The target was the antitoxin Xre-like helix-turn-helix domain-containing protein from Thalassospira, possibly a single domain of it.

Target sequence: MTPKAPLNLEVPHQRMAEVALKALSRIISEWKLSQAEAAAIADMPASSWKRVEAGDYGRKLNKDQMLRVSAIVGIYKSLKLYFNEPIASEWISLENDGPLFRGQRPVYSLITSGLPQFLKVRTYLEALLEGHDPSFPTIAGKPENCFDSKRGSS

Starting minibinder: MKIPKKKKFNKDDEEDDDFFEDIDDVIDELREAIDELEEEGDDKLNEYIQIAKAFLSELESLKKFKKKKKK

A model of the two together, with the target as the first chain:
């Protein structure tokens, strides 16, 4: 009959994890990524991700996992600001010849390189929004130039 | 001959906001969790709280973007 929970830390950490995973799950759904890709993005086993989807994941996220989710939200926002649909939602899965991706899909590079790549991709997209980087190669010649109208509006 | 015509021409992005439809709820829950951690006053949580606040800021920015510029 002792108090069992250290009330000070577990509950708010679990609530943060629930919020972060809810946000991540919705972004993954909009990007149409698989459950295996989702688990790898969140740095957890596939069985754990199944619990996330079922609402049964009651564990904390570590700092690395929280940083991954935060980066994904920033990436999502930057894509929505920079591209029109459907490219904004498809970009993460389109093969990309830019220097960060070397012909791979950005989602694959996130999964294989982990948090450092999450942060690089977020910074890369923020730089695109800030006006330009002439040294950035176009995305595989795909529709990147479709969005660059001269003065842009329209 | 019927012409399908949803968004046929244009700029009227319909409102298909594909954001989380409950993003306000997500933001409110995150704020409460951050407030609870800050009330503990534990310096060992400072880095985690900063990460959570950056995440909150990203969500708030995403919400404002959706609301403001639907050009």
């Amino acid at each position: 009959m002792t108090p069992k929970a250290p009330l000070n830390l577990e509950v708010p950490h679990q609530r943060m994890a629930e919020v972060a995973l809810k946000a991540l799950s919705r972004i993954i759904s909009e990007w149409k990524l698989s459950q295996a890709e989702a688990a790898a993005i969140a740095d957890m086993p596939a069985s754990s991700w199944k619990r996330v989807e079922a609402g049964d994941y009651g564990r904390k996220l570590n700092k690395d996992q929280m940083l991954r989710v935060s980066a994904i939200v920033g990436i999502y926002k930057s894509l929505k600001l920079y591209f029109n649909e459907p490219i904004a939602s498809e970009w993460i899965s389109l093969e990309n010849d830019g220097p960060l991706f070397r012909g791979q899909r950005p989602v694959y590079s996130l999964i294989t390189s982990g948090l450092p790549q999450f942060l690089k991709v977020r910074t890369y997209l923020e730089a695109l929004l800030e006006g330009h980087d002439p040294s950035f190669p176009t995305i595989a010649g795909k529709p990147e130039n479709c969005f660059d109208s001269k003065r842009g509006s329209s | 001959m019927k012409i399908p015509k949803k968004k046929k021409f244009n700029k009227d992005d319909e409102e298909d906001d594909d954001f989380f439809e409950d993003i306000d709820d997500v933001i409110d829950e995150l704020r409460e969790a951050i407030d609870e951690l800050e009330e503990e006053g534990d310096d060992k949580l400072n880095e985690y709280i900063q990460i959570a606040k950056a995440f909150l800021s990203e969500l708030e920015s995403l919400k404002k973007f959706k609301k403001k510029k639907k050009k």

Nothing was assayed, and every structure and effect on binding came from a model's predictions.

Looking at the first candidate, Y48L, the predicted verdict on binding was unfavorable. In the binder's second helix, Y48 had rested against target H13, M16 and M66. With leucine, the binder could not be placed reliably, so the new contacts were unknown. A shorter side chain with no polar group may have suited this site poorly. The starting design remained the current lead.

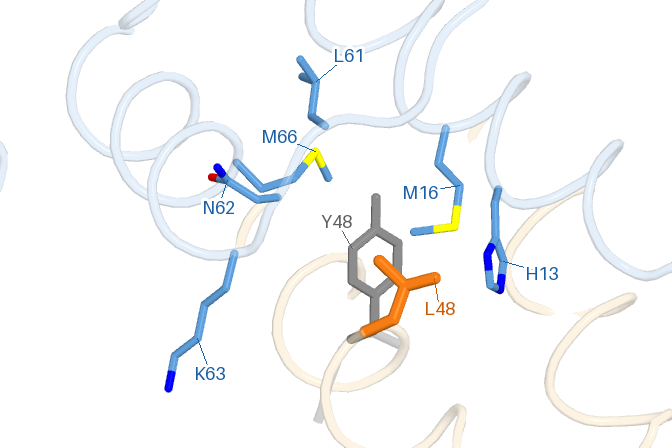
Y48L near target H13, M16 and M66, with the old side chain in gray, the new one in orange and target residues in blue. Only one of the repeated predictions is pictured each time, with dashes for its possible hydrogen bonds; a bond that most other predictions lack is treated as absent in the text.

On the matter of A52I, predicted binding suffered badly. Binder A52, one turn further along the same helix, had touched target M16, and the isoleucine version yielded no dependable docked structure. Alanine lets a helix lie close to its partner, so the branched replacement probably needed more room than was available. It was dropped.

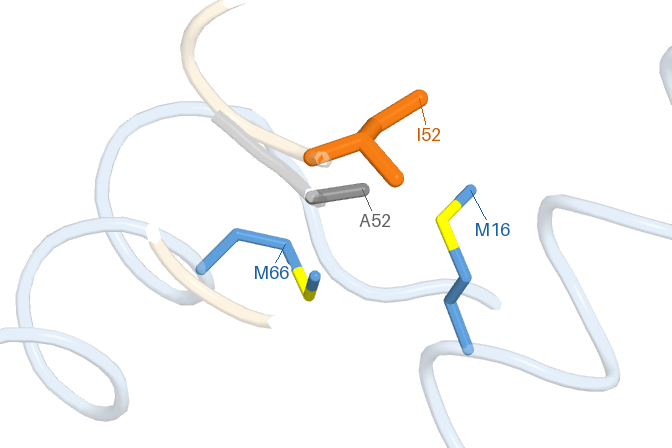
A52I beside target M16 and M66.

Next, F55I was examined, and predicted binding was enhanced by it. The phenylalanine in the binder's second helix had spanned target V19, A20, A23, V69, S70 and V73, whereas isoleucine met only V69 and S70. The binder shifted: its F19 gained target A23 and R26, its E58 reached target G74, and its F20 left target R26. A smaller hydrophobic group may have let the helices settle better, despite touching less itself. This candidate became the current lead.

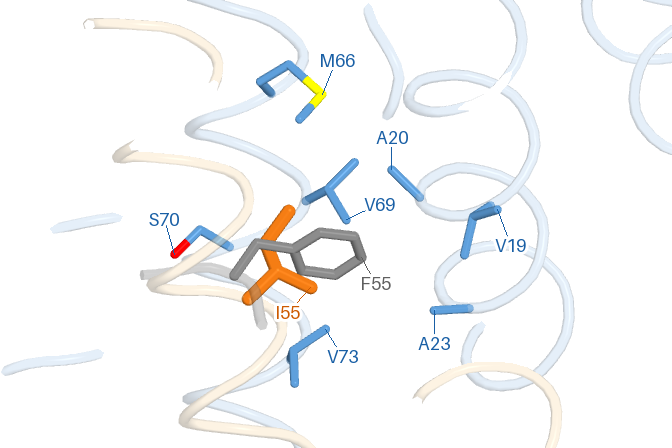
F55I among target V19, A20, A23, V69, S70 and V73.

A quick pass on N10G suggested no effect on modelled binding. Position 10 lay in the binder's N-terminal loop, where neither asparagine nor glycine kept a lasting contact with the target. Any flexibility added by glycine apparently mattered little there, and the replacement was not kept.

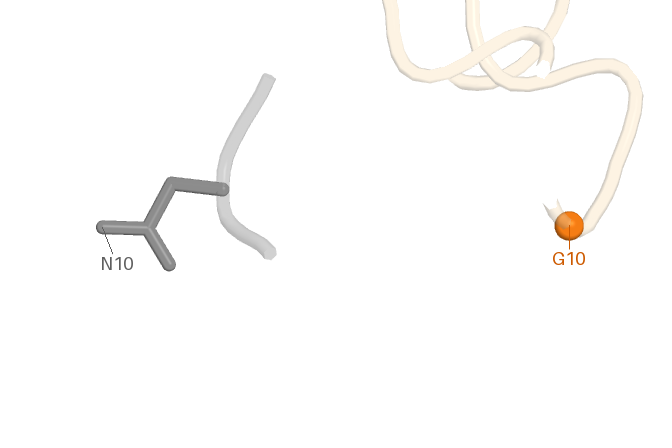
N10G, with the old binder laid onto the new pose and no target residue close enough to draw.

D12E left predicted binding essentially unchanged. In the same binder loop, D12 had only grazed target K32, and the longer glutamate found no stable partner. Binder F19 gained a backbone hydrogen bond to target E30, while binder D18 came near that same acid, a potentially repulsive pairing. The current lead stayed in place.

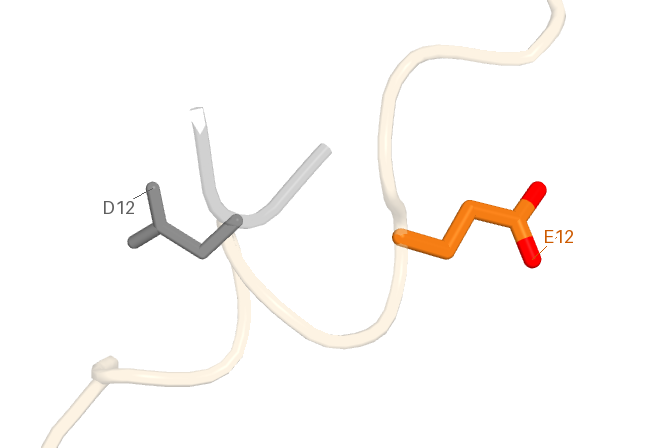
D12E, with the old binder overlaid on the new pose and no target residue near enough to show.

In the following candidate, E47R made the binder about as sticky toward the target as before, by prediction. E47, in the binder's second helix, had leaned on target K63 and formed a salt bridge with it. Arginine still leaned on the lysine but brought like charges together. Tolerance of this reversal suggested that the bridge contributed little, as is common where water screens the charges. E47 was retained.

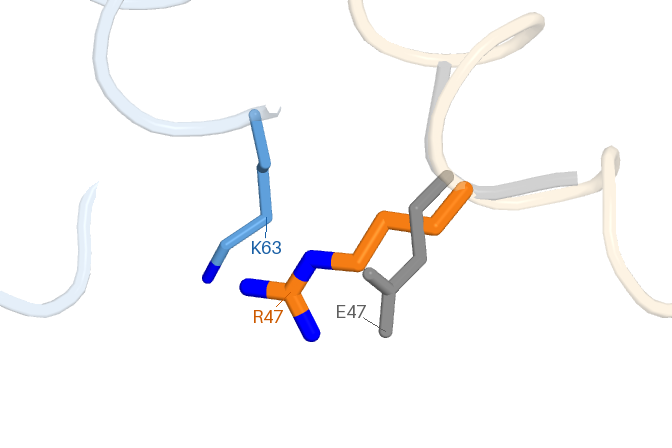
E47R next to target K63.

For I51F, the computed verdict on binding was unfavorable. I51, in the binder's second helix, had fitted against target M66 and L67. Phenylalanine kept M66 but exchanged L67 for K63, and binder E58 lost its contact with target G74. The rigid ring probably matched this hydrophobic patch less well than the compact aliphatic group, and it was discarded.

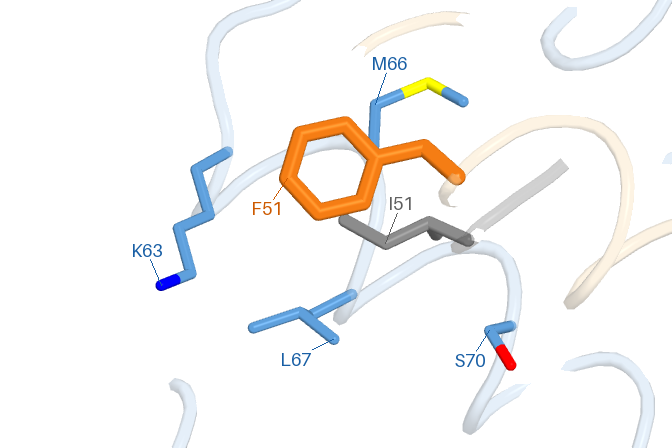
I51F with target K63, M66, L67 and S70.

As for K70L, predicted binding was unaffected. Position 70 lay at the far end of the binder's second helix, and neither residue engaged the target consistently. The added hydrophobic surface seemed to have nothing to bury itself against, so the lysine stayed.

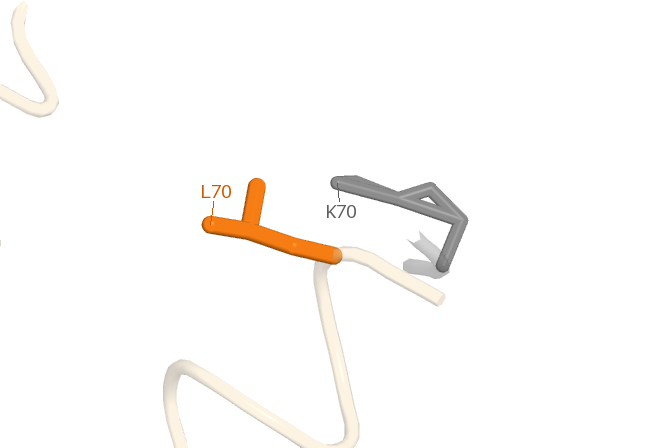
K70L, with the old binder superposed on the new pose and no target residue within drawing range.

Y48Q was then examined, and modelled binding was about the same with it. In the current lead, binder Y48 lay against target H13, M16 and N62. Glutamine gave up that packing but hydrogen-bonded to the backbone of target L61. Binder D18 and F19 also gained backbone hydrogen bonds to target R26 and E30, respectively, with D18 near the like charge of E30. Polar bonding may have compensated for the missing ring in a way leucine could not, although leucine had been tried before F55I. Tyrosine was kept.

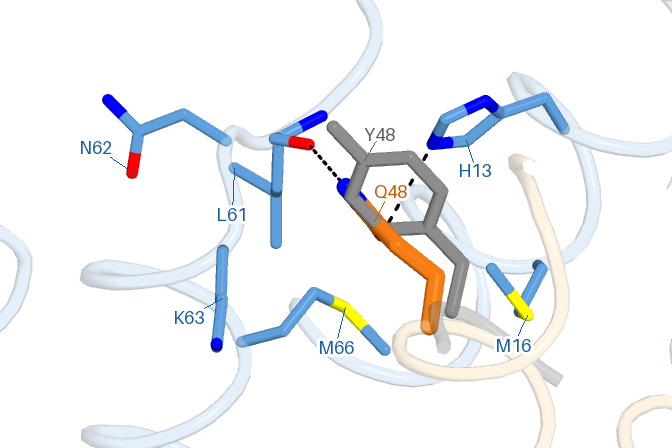
Y48Q near target H13, M16, L61 and N62.

At a quick look, L62E seemed to hurt predicted binding severely. L62, late in the binder's second helix, had nestled against target Y76 and K77, and with glutamate no trustworthy arrangement of the complex emerged. Although a lysine was nearby, the site probably called for nonpolar contact with the tyrosine ring and the lysine's carbon chain, where burying a charge would be costly. The candidate was rejected.

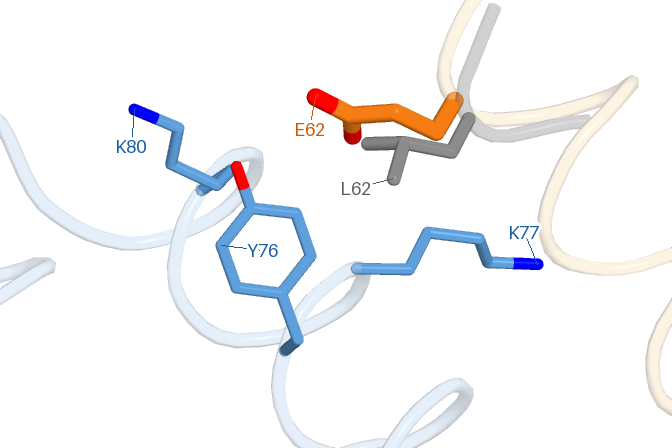
L62E beside target Y76, K77 and K80.

I55N greatly weakened predicted binding. Binder I55 had sat against target V69 and S70, while asparagine touched S70 and hydrogen-bonded to the backbone of target M66 and S70. The binder moved, and its L62 gained target V73. However, its F19 left target Y76, its E29 left target V19, and its E32 lost a salt bridge to target R15. Alongside the phenylalanine result, this suggested a site suited to modest hydrophobic bulk, for which hydrogen bonds were a poor substitute. I55 stayed.

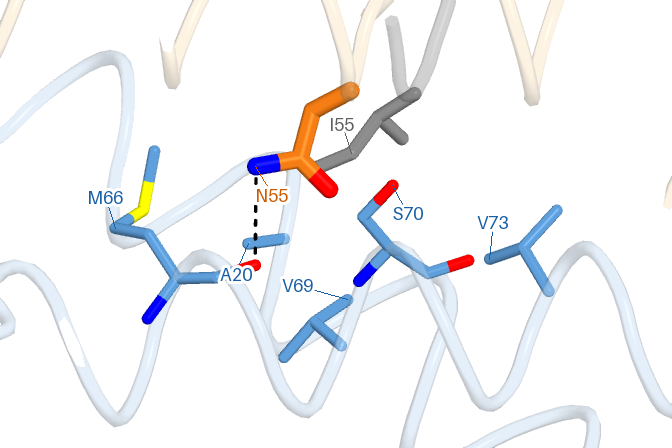
I55N with target M66, V69 and S70.

In the next candidate, V26D left the binder no more or less sticky in the model. V26, in the binder's first helix, had touched target K22. Aspartate contacted target V19 and K22 and formed salt bridges with K22 and R26. Meanwhile, binder I55 gained target M66, binder F19 lost target A23, and binder E29 approached the like-charged target E18. The bridges may have been offset by these changes or by the cost of stripping water from the acid. The current lead was unchanged.

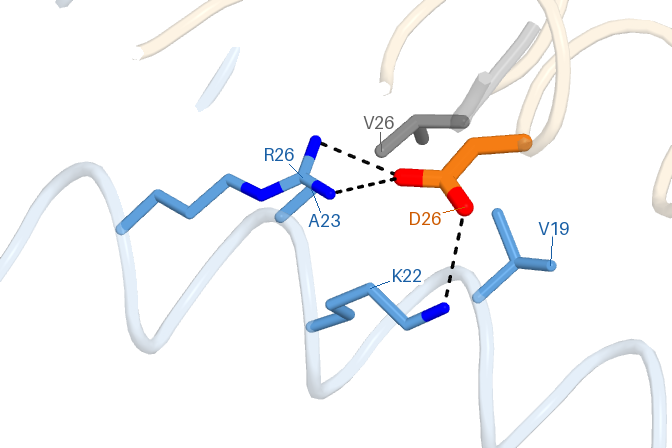
V26D near target V19, K22 and R26.

Looking at E40R, the predicted verdict on binding was neutral. At the end of the binder's first helix, glutamate and arginine both lay against target L9. The contact probably relied on the carbon chain that both provide, whatever the charge at the tip. The replacement was not carried forward.

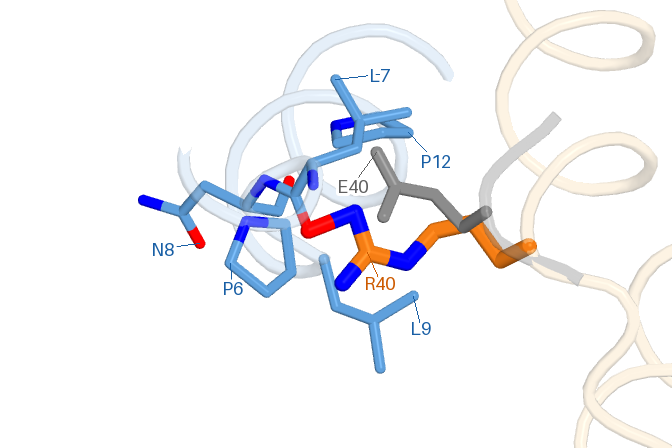
E40R beside target L9 and its neighbors.

With A33S, computed binding was unaffected. A33, in the binder's first helix, had touched target R15 and M16, and serine did likewise. The binder shifted, and its E40 lost target L9. The small hydroxyl appeared to be tolerated without finding a useful partner, and the candidate was set aside.

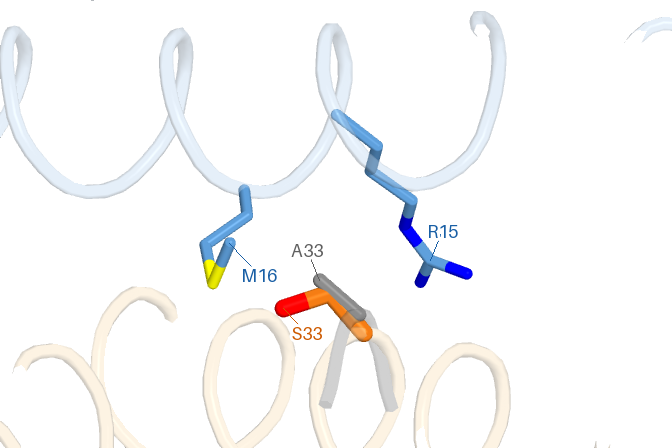
A33S against target R15 and M16.

When F20Y was examined, predicted binding was largely unaltered. F20, near the start of the binder's first helix, had rested on target K80. Tyrosine held no persistent contact, while binder I34 picked up target M16. The ring's contact with K80 therefore looked dispensable, but with no gain the replacement was not adopted.

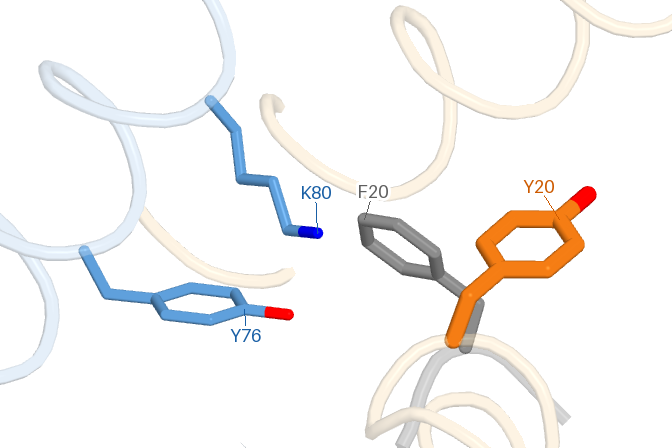
F20Y near target Y76 and K80.

A quick pass on F20D also came out neutral for predicted binding. Aspartate lost the contact with target K80 and formed no salt bridge in its place, and binder E40 parted from target L9. Since even removing the ring was tolerated, binder position 20 was probably peripheral. F20 remained.

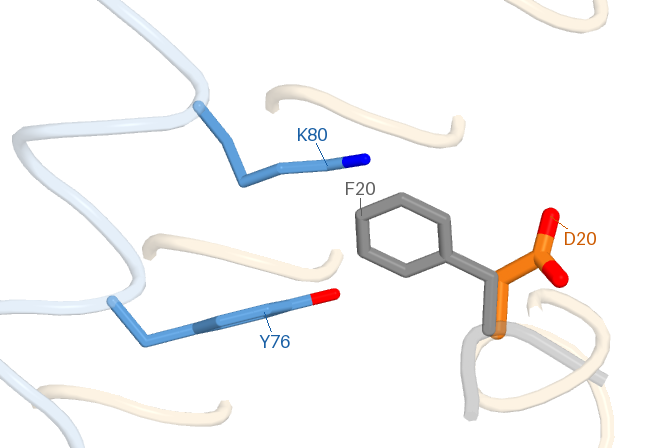
F20D near target Y76 and K80.

A33V strengthened predicted binding. Valine kept the contacts of binder A33 with target R15 and M16 and extended to target P12. Binder Y48 gained a hydrogen bond to the backbone of target K63. The backbone bond between binder F19 and target E30 also appeared, with binder D18 near E30, but both had occurred in neutral candidates. The likelier explanation was that valine filled nonpolar space that alanine and serine left open. This candidate became the current lead.

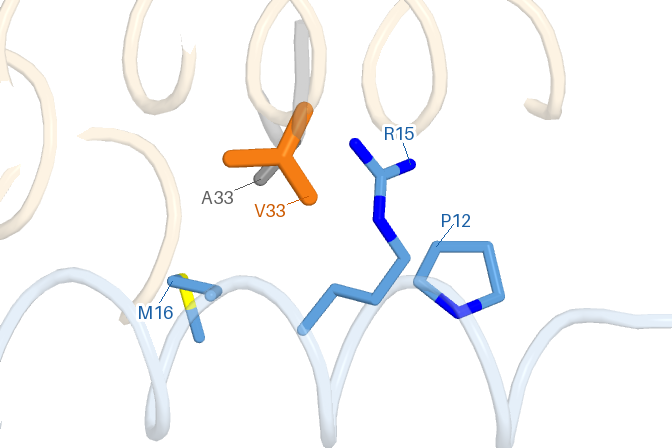
A33V against target P12, R15 and M16.

The best design overall carried A33V/F55I and was predicted to bind far better than the start, with a confidently modelled interface.

Final sequence: MKIPKKKKFNKDDEEDDDFFEDIDDVIDELREVIDELEEEGDDKLNEYIQIAKAILSELESLKKFKKKKKK

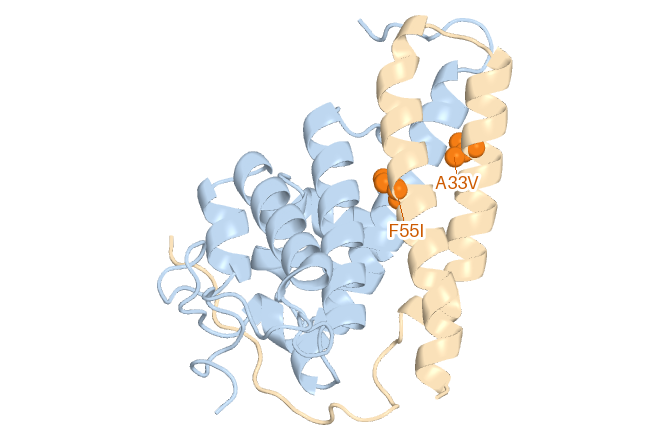
The whole final complex, with the target in pale blue, the binder in pale orange and the side chains that differ from the start as orange spheres.

For this target, the predictions favored closely sized hydrophobic side chains along both binder helices. These were valine at 33 against target P12, R15 and M16, isoleucine at 51 against target M66 and L67, a small alanine at 52 against target M16, isoleucine at 55 against target V69 and S70, and leucine at 62 against target Y76 and K77. Binder position 48 accepted tyrosine or glutamine, both capable of hydrogen bonding. Binder F19 also made broad contact, though it was never varied.

The predictions argued against extra bulk at binder positions 51 and 52, an aromatic ring or polar amide at 55, an acid at 62 and leucine at 48. Replacements at 10, 12, 20 and 70, and charge changes at 26, 40 and 47, made little computed difference, so the models rewarded a good nonpolar fit more than added salt bridges.